Client: An arginine on the target meets two aspartates from my nanobody's CDR3 loop in the starting model. The target is an RNA 2',3'-cyclic phosphodiesterase from Kyrpidia.

Target: MGRYFWGIGVPEEIGLRMEEWIADRGGQIPVKRWYRSVQFHVTLLFFGDLIDANLEEAHRAAEEAAEATASFVLTSDGVGAFSRSRVVWLGLKASPPLFALRRRLWEVAVSLNAADNDRPTYRPHITLGRLSRPWDPTQVDPENLRLLKGLQFPVDRFHLYESRLSPAGPEYRIVRSFMFLGEKTEG

Starting nanobody: EVQLVESGGGLVQAGGFLRLSCELRGSTSSNYIDAWFRQAPGKEREFVAGMTSSGSTWEFVKGRFTISRDNAKSTVYLQMSSLKPEDTAIYFCARADYGDGPGPDYDIDYWGRGTQVTVSS

Computed backbone of the complex, before any changes:
Amino acid sequence: MGRYFWGIGVPEEIGLRMEEWIADRGGQIPVKRWYRSVQFHVTLLFFGDLIDANLEEAHRAAEEAAEATASFVLTSDGVGAFSRSRVVWLGLKASPPLFALRRRLWEVAVSLNAADNDRPTYRPHITLGRLSRPWDPTQVDPENLRLLKGLQFPVDRFHLYESRLSPAGPEYRIVRSFMFLGEKTEG
Amino acid sequence: EVQLVESGGGLVQAGGFLRLSCELRGSTSSNYIDAWFRQAPGKEREFVAGMTSSGSTWEFVKGRFTISRDNAKSTVYLQMSSLKPEDTAIYFCARADYGDGPGPDYDIDYWGRGTQVTVSS
Repeated sequence: MGRYFWGIGVPEEIGLRMEEWIADRGGQIPVKRWYRSVQFHVTLLFFGDLIDANLEEAHRAAEEAAEATASFVLTSDGVGAFSRSRVVWLGLKASPPLFALRRRLWEVAVSLNAADNDRPTYRPHITLGRLSRPWDPTQVDPENLRLLKGLQFPVDRFHLYESRLSPAGPEYRIVRSFMFLGEKTEG
Repeated sequence: EVQLVESGGGLVQAGGFLRLSCELRGSTSSNYIDAWFRQAPGKEREFVAGMTSSGSTWEFVKGRFTISRDNAKSTVYLQMSSLKPEDTAIYFCARADYGDGPGPDYDIDYWGRGTQVTVSS
């Protein structure tokens, strides 16, 4: 039994640029712990606990979702925060294929009675770190929050991750990868 | 303010058993993970066992250590059996409080001060 989620990895090149921003600009934000490049991801759906019987079904359904999905590109938006969960994040521009993939995966999770540990409203983002105290992004220079806007990265797969607690923050291990095999429509 | 108070550590012979307790004082949200970590001298602190607020558990010391909780006493336990000298460490309880709902981005918010477990051969 483990704690699992479906997610999209962030390419190393993009993650290193995000780390550079953290090093250059992150000091003005009261963050308890910044994430490292190896932790960056876009969560598609968080299961929490998956029992072994559901794990194989989740794999099969994820394979089917990936087979129906064409590769796409994500584009970053600005830096923001969720005050209640104390998360600082990099936003993502609206992406119809991302939302379509999330909705398909949500339907799978509902069918497995495994959707209770996630929110029905999807707000895609890349977590940068956890706040040590309440912080209002509108009280800092907005140009610093926009420096990471416009980063583009291709998405040709997603993963099942296992999340593990550690003293140095959450650790994420890829359990299985699902390659996109859908065909792009030609005009 | 949240405090975690460990007890139950001590000296025990190899092959023996011990139950560690961690009393939570104060309040957090209803969405959390309680965990035990340990740190041997000169080693990094490592995960031992965890339990969610809903009761799901996982353990890294398979078959020998079991985490449990008594909600009426606000207390988390680590039942340790078949103890070995390599289990000698300071044992810390911890809580991750993930506020408005679970997600993969939680981190430890509260640490206890630790309790020493020493296993003699």

Consultant: That is the target's Arg130, numbering each chain sequentially rather than by an antibody scheme. All structures and binding outcomes here are computed, not measured. Each variant is compared with the parent, the best design so far.

Client: What about methionine in place of Ala35, with lysine in place of Asp105?

Consultant: Ala35 grazes the target's Leu165, while Asp105, in CDR3, hydrogen-bonds to its Tyr35, Thr127, Arg130 and Tyr172. Predicted binding is far weaker, with no reliable pose. Lysine probably suits that cluster of hydrogen-bond donors poorly, though methionine may share the blame.

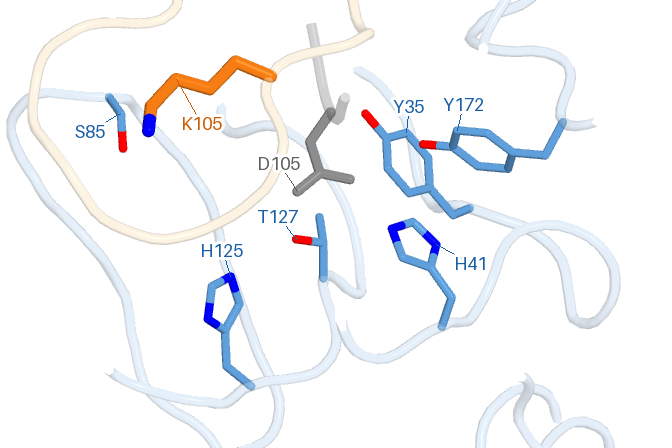
Lysine in place of Asp105 near the target's Tyr35, Thr127 and Tyr172, with the old side chain gray, the new orange and target residues blue. The close-ups each come from a single predicted structure, whose polar contacts are dashed; some don't hold up in repeat predictions, and the text doesn't count them.

Client: Alanine in place of Asp100, and glutamate in place of Tyr106?

Consultant: Asp100 touches the target's Arg84 and pairs with Arg119; Tyr106 rests on its Arg3 and Leu165. Predicted binding is essentially unchanged, so the parent stays. Alanine still touches Arg84 and glutamate pairs with Arg3, so one salt bridge may offset the loss of another.

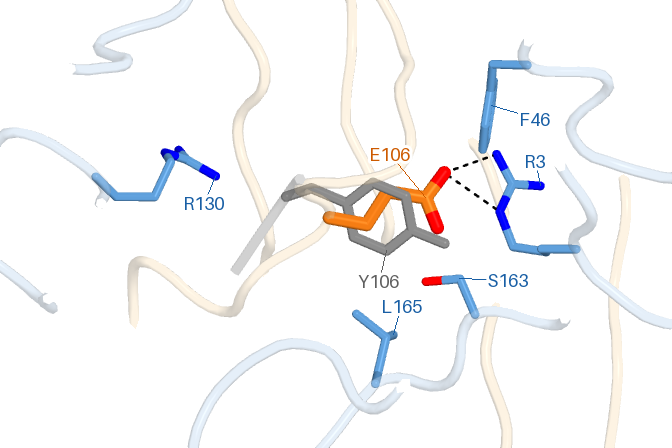
Glutamate in place of Tyr106, with the target's Arg3 and Leu165.

Client: Glycine in place of Tyr98, with methionine in place of Tyr106?

Consultant: Tyr98 only brushes the target's Arg3, which Tyr106 leans on along with Leu165. The pair is favored by the calculation and becomes the parent. Both new residues make only light contacts, but the binder's Gly103 gains a backbone hydrogen bond to Arg3. Shedding two rings may let the loop settle.

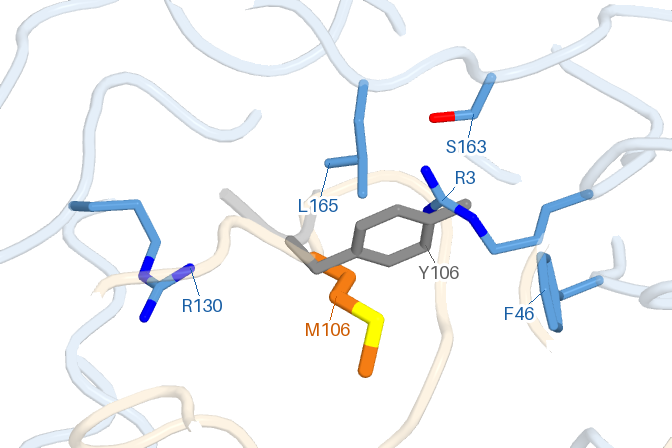
Methionine in place of Tyr106, with the target's Arg3, Arg130 and Leu165.

Client: Serine in place of Asp107?

Consultant: In this parent, Asp107 lies against the target's Pro170. The mutation is predicted to weaken binding. Serine touches the target's Arg130 instead, and losing a negative charge on this basic surface is a plausible cost.

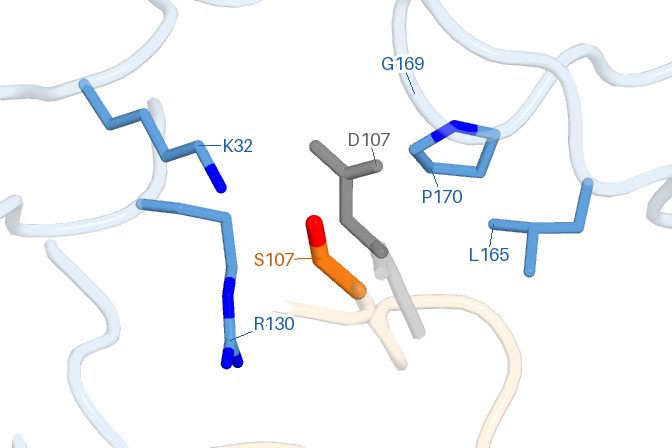
Serine in place of Asp107, with the target's Arg130 and Pro170.

Client: Tyrosine in place of Pro104?

Consultant: Pro104 nestles against the target's Phe5 and Phe46, its backbone hydrogen-bonding to Ser163 and Tyr172. This variant is predicted to bind worse. Tyrosine contacts the target's Thr43, Phe46 and Asp118, but the pose moves and the binder's Gly103 and Asp105 each lose a hydrogen bond. Compact, rigid proline probably holds its neighbors in position.

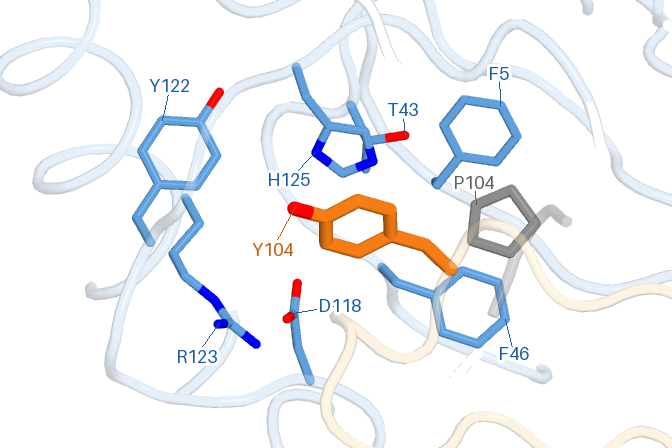
Tyrosine in place of Pro104, with the target's Phe5, Thr43, Phe46 and Asp118.

Client: Tyrosine back in place of Gly98, plus lysine in place of Pro104?

Consultant: Gly98 skims the target's Arg84, Ser85, Arg86 and Arg130; Pro104 sits on its two phenylalanines. The calculation disfavors this pair. Tyrosine adds little contact. Lysine hydrogen-bonds to the target's His41 and Thr43, yet the binder's Gly103 and Asp105 lose the same bonds as before, which points to proline's removal without isolating it.

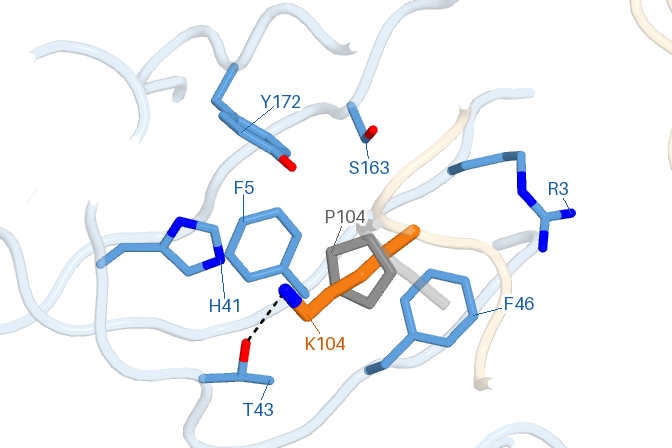
Lysine in place of Pro104, with the target's His41, Thr43 and Phe46.

Client: Glutamate in place of Asp105, and glycine in place of Met106?

Consultant: Asp105 bonds to the target's Tyr35, Thr127, Arg130 and Tyr172, while Met106 makes only glancing contacts. Together they are predicted to weaken binding sharply. The pose shifts, and glutamate bonds to the target's His41 and Ser163 instead. Aspartate's length may matter as well as its charge, although glycine could also loosen the loop.

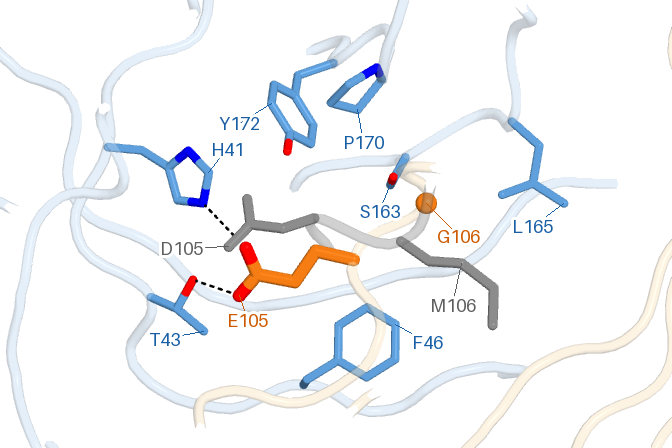
Glutamate in place of Asp105 and glycine in place of Met106, with the target's His41, Phe46 and Ser163.

Client: Phenylalanine in place of Gly103?

Consultant: Gly103 hydrogen-bonds through its backbone to the target's Arg3. Predicted binding is weaker. The ring finds no lasting partner, and the binder's Pro102 and Asp105 lose contacts with the target's Phe46 and Tyr35, respectively. This bend may need glycine's flexibility.

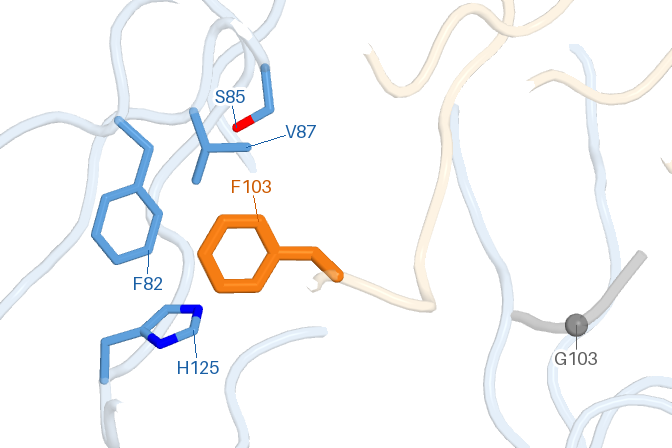
Phenylalanine in place of Gly103 near the target's Phe82, Val87 and His125, with the old binder laid onto the new pose.

Client: Alanine in place of Gly99?

Consultant: Gly99 makes a backbone-to-backbone hydrogen bond with the target's Ser85. The mutation is strongly disfavored by the calculation. That bond disappears, and alanine merely grazes the target's Arg84, Ser85 and Arg130. The bond may require a backbone shape that glycine adopts most easily.

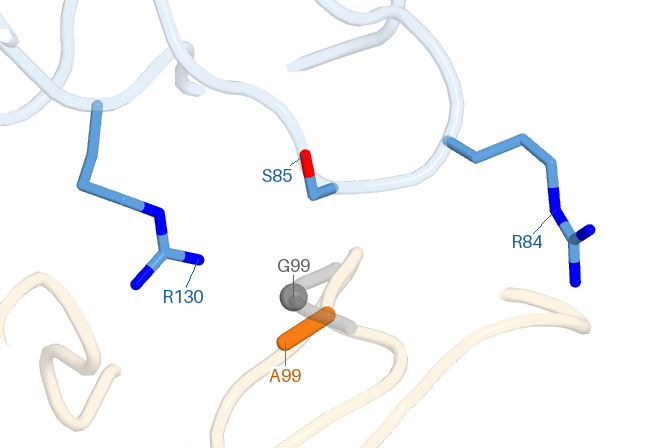
Alanine in place of Gly99, with the target's Arg84, Ser85 and Arg130.

Client: Phenylalanine in place of Trp58?

Consultant: Trp58, in CDR2, rests on the target's Asn117 in this parent. The variant is predicted to bind better and is carried forward. Phenylalanine only brushes the target's Met1 and Arg3, so the contacts do not explain the gain.

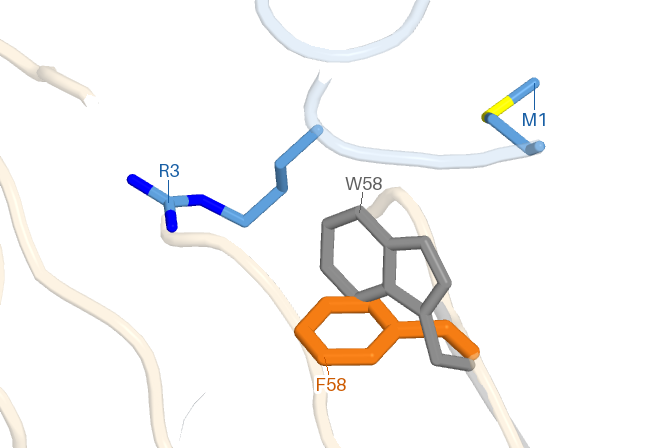
Phenylalanine in place of Trp58 near the target's Met1 and Arg3, with the old binder laid onto the new pose.

Client: Phenylalanine in place of Ser29, serine in place of Pro102, and methionine in place of Asp109?

Consultant: Ser29, in CDR1, has no steady partner. Pro102 touches the target's Phe46, and Asp109 forms salt bridges with its Lys32, Arg86 and Arg130. Predicted binding is stronger, making this the parent. Phenylalanine lies on Arg86, serine makes no stable contact, and methionine rests on Arg130 while its backbone bonds to Lys32. The binder's Asp97 now pairs with Arg130. New packing and that salt bridge may compensate for the lost charge, but no single mutation can take the credit.

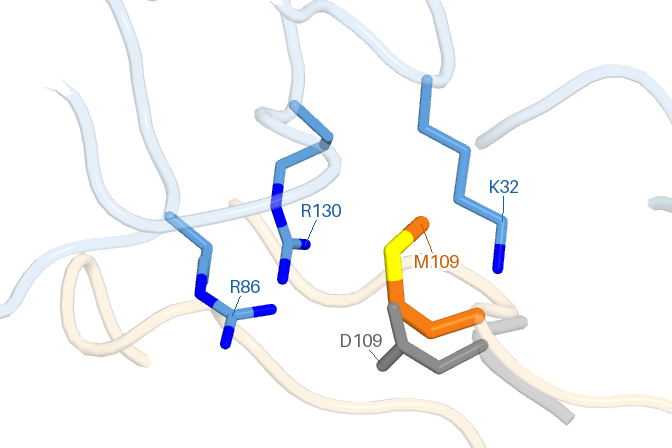
Methionine in place of Asp109, with the target's Lys32, Arg86 and Arg130.

Client: Serine in place of Thr52, with glycine in place of Asp107?

Consultant: Thr52 hardly reaches the target's Arg3. Asp107 now pairs with its Arg33, hydrogen-bonds to Tyr35 and touches Pro170. This variant is predicted to bind far worse, and no dependable pose emerges. Losing the aspartate's contacts is the likelier cause.

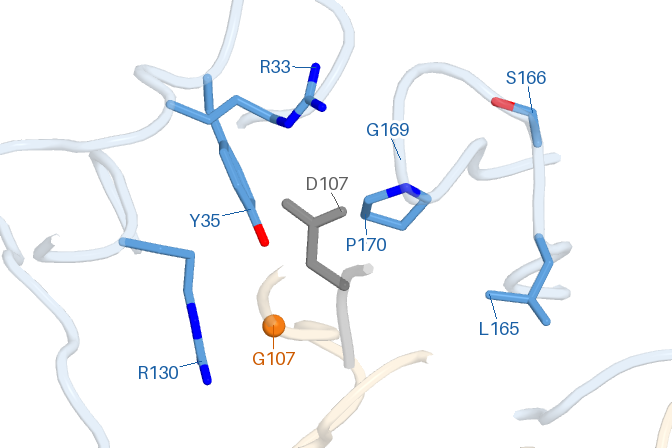
Glycine in place of Asp107, with the target's Arg33, Tyr35 and Pro170.

Client: Valine in place of Ser56, with serine in place of Asp107?

Consultant: Ser56 lightly touches the target's Asp49; Asp107 holds its Arg33 and Tyr35. The calculation heavily disfavors the combination. Valine presses on Asp49, while serine gives up both partners for the target's Arg130. That echoes the earlier serine result, though a nonpolar group beside an acid may add to the cost.

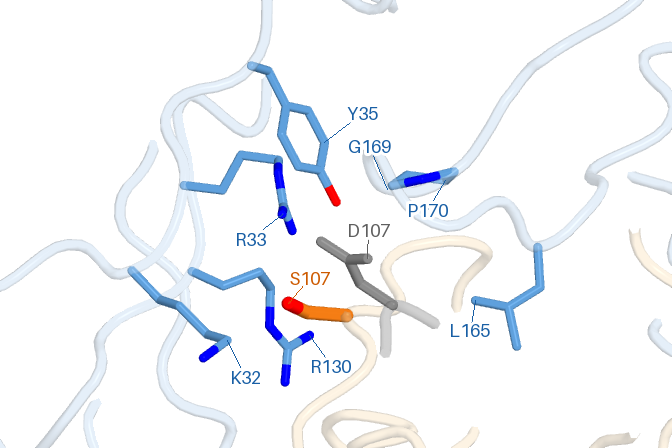
Serine in place of Asp107, with the target's Arg33, Tyr35 and Arg130.

Client: Histidine in place of Gly98, tyrosine in place of Gly103, and glycine in place of Asp107?

Consultant: Gly98 skims the target's Val87 and Arg130, Gly103 its Phe46, and Asp107 grips its Arg33 and Tyr35. Predicted binding is much weaker, without a trustworthy pose. Crowding the glycine positions and removing the salt bridge could each contribute.

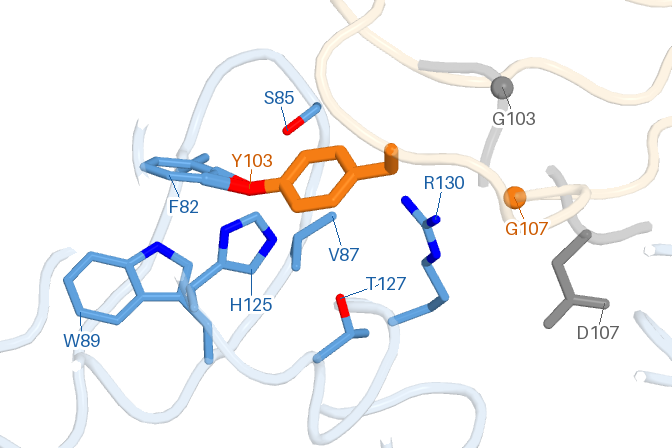
Glycine in place of Asp107 and tyrosine in place of Gly103, with the target's Phe82, His125 and Arg130.

Client: Serine in place of Asp97, and isoleucine in place of Gly99?

Consultant: Asp97 meets the target's Arg130 through both charge and backbone, and Gly99 now bonds to its Arg86 backbone. The pair is predicted to weaken binding. Serine keeps only the backbone bond, while isoleucine trades glycine's bond for packing on the target's Phe82, Val87 and His125. A side chain can therefore fit at 99, but apparently does not repay the lost polar contacts.

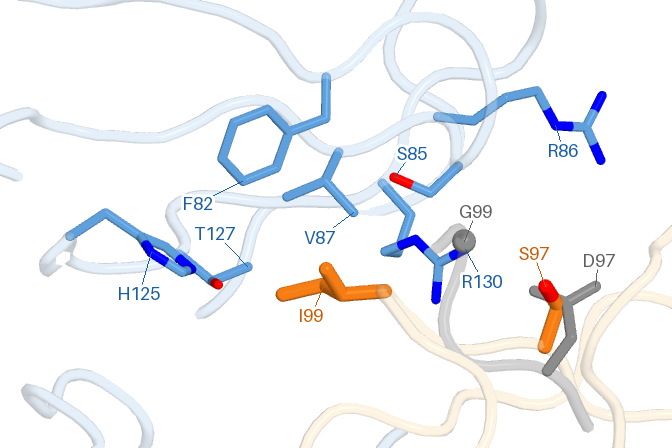
Isoleucine in place of Gly99 and serine in place of Asp97, with the target's Phe82, Val87, His125 and Arg130.

Client: Which design comes out best?

Consultant: The one carrying Phe29, Phe58, Gly98, Ser102, Met106 and Met109. It is predicted to bind far better than the start, with a confidently modelled interface.

Final nanobody: EVQLVESGGGLVQAGGFLRLSCELRGSTFSNYIDAWFRQAPGKEREFVAGMTSSGSTFEFVKGRFTISRDNAKSTVYLQMSSLKPEDTAIYFCARADGGDGSGPDMDIMYWGRGTQVTVSS

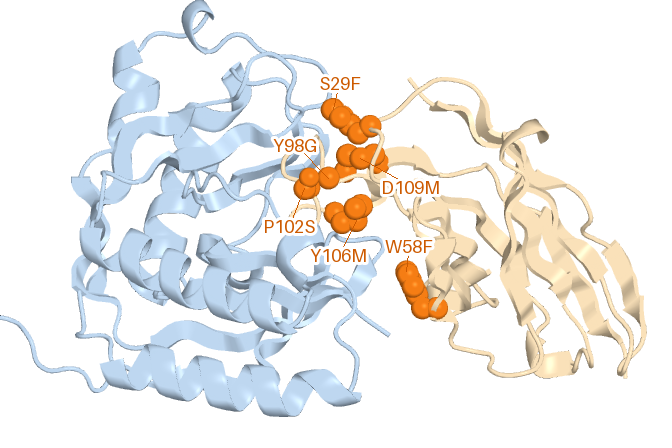
The final complex, with the target pale blue, the binder pale orange and side chains that differ from the start as orange spheres.

Client: What does this target want from a binder?

Consultant: The predictions favor precisely placed aspartates in CDR3: Asp105 at the target's Thr127 and Arg130, Asp107 at its Arg33 and Tyr35, and probably Asp97 at Arg130. Not every acid is needed, since variants lacking Asp100 or Asp109 hold up.

They also favor the binder's Pro104 against the target's Phe46, glycine at 99 and 103, and the smaller aromatic ring at 58. The binder's Ile33, Phe37, Ile108 and Trp111 cover the target's nonpolar Leu165 and Pro167 patch, though none is varied here.

Avoid lengthening or reversing the acid at 105, removing it at 107, or replacing that proline and those glycines to gain contacts. In these models, extra contacts do not make up for disturbing the loop's hydrogen bonds.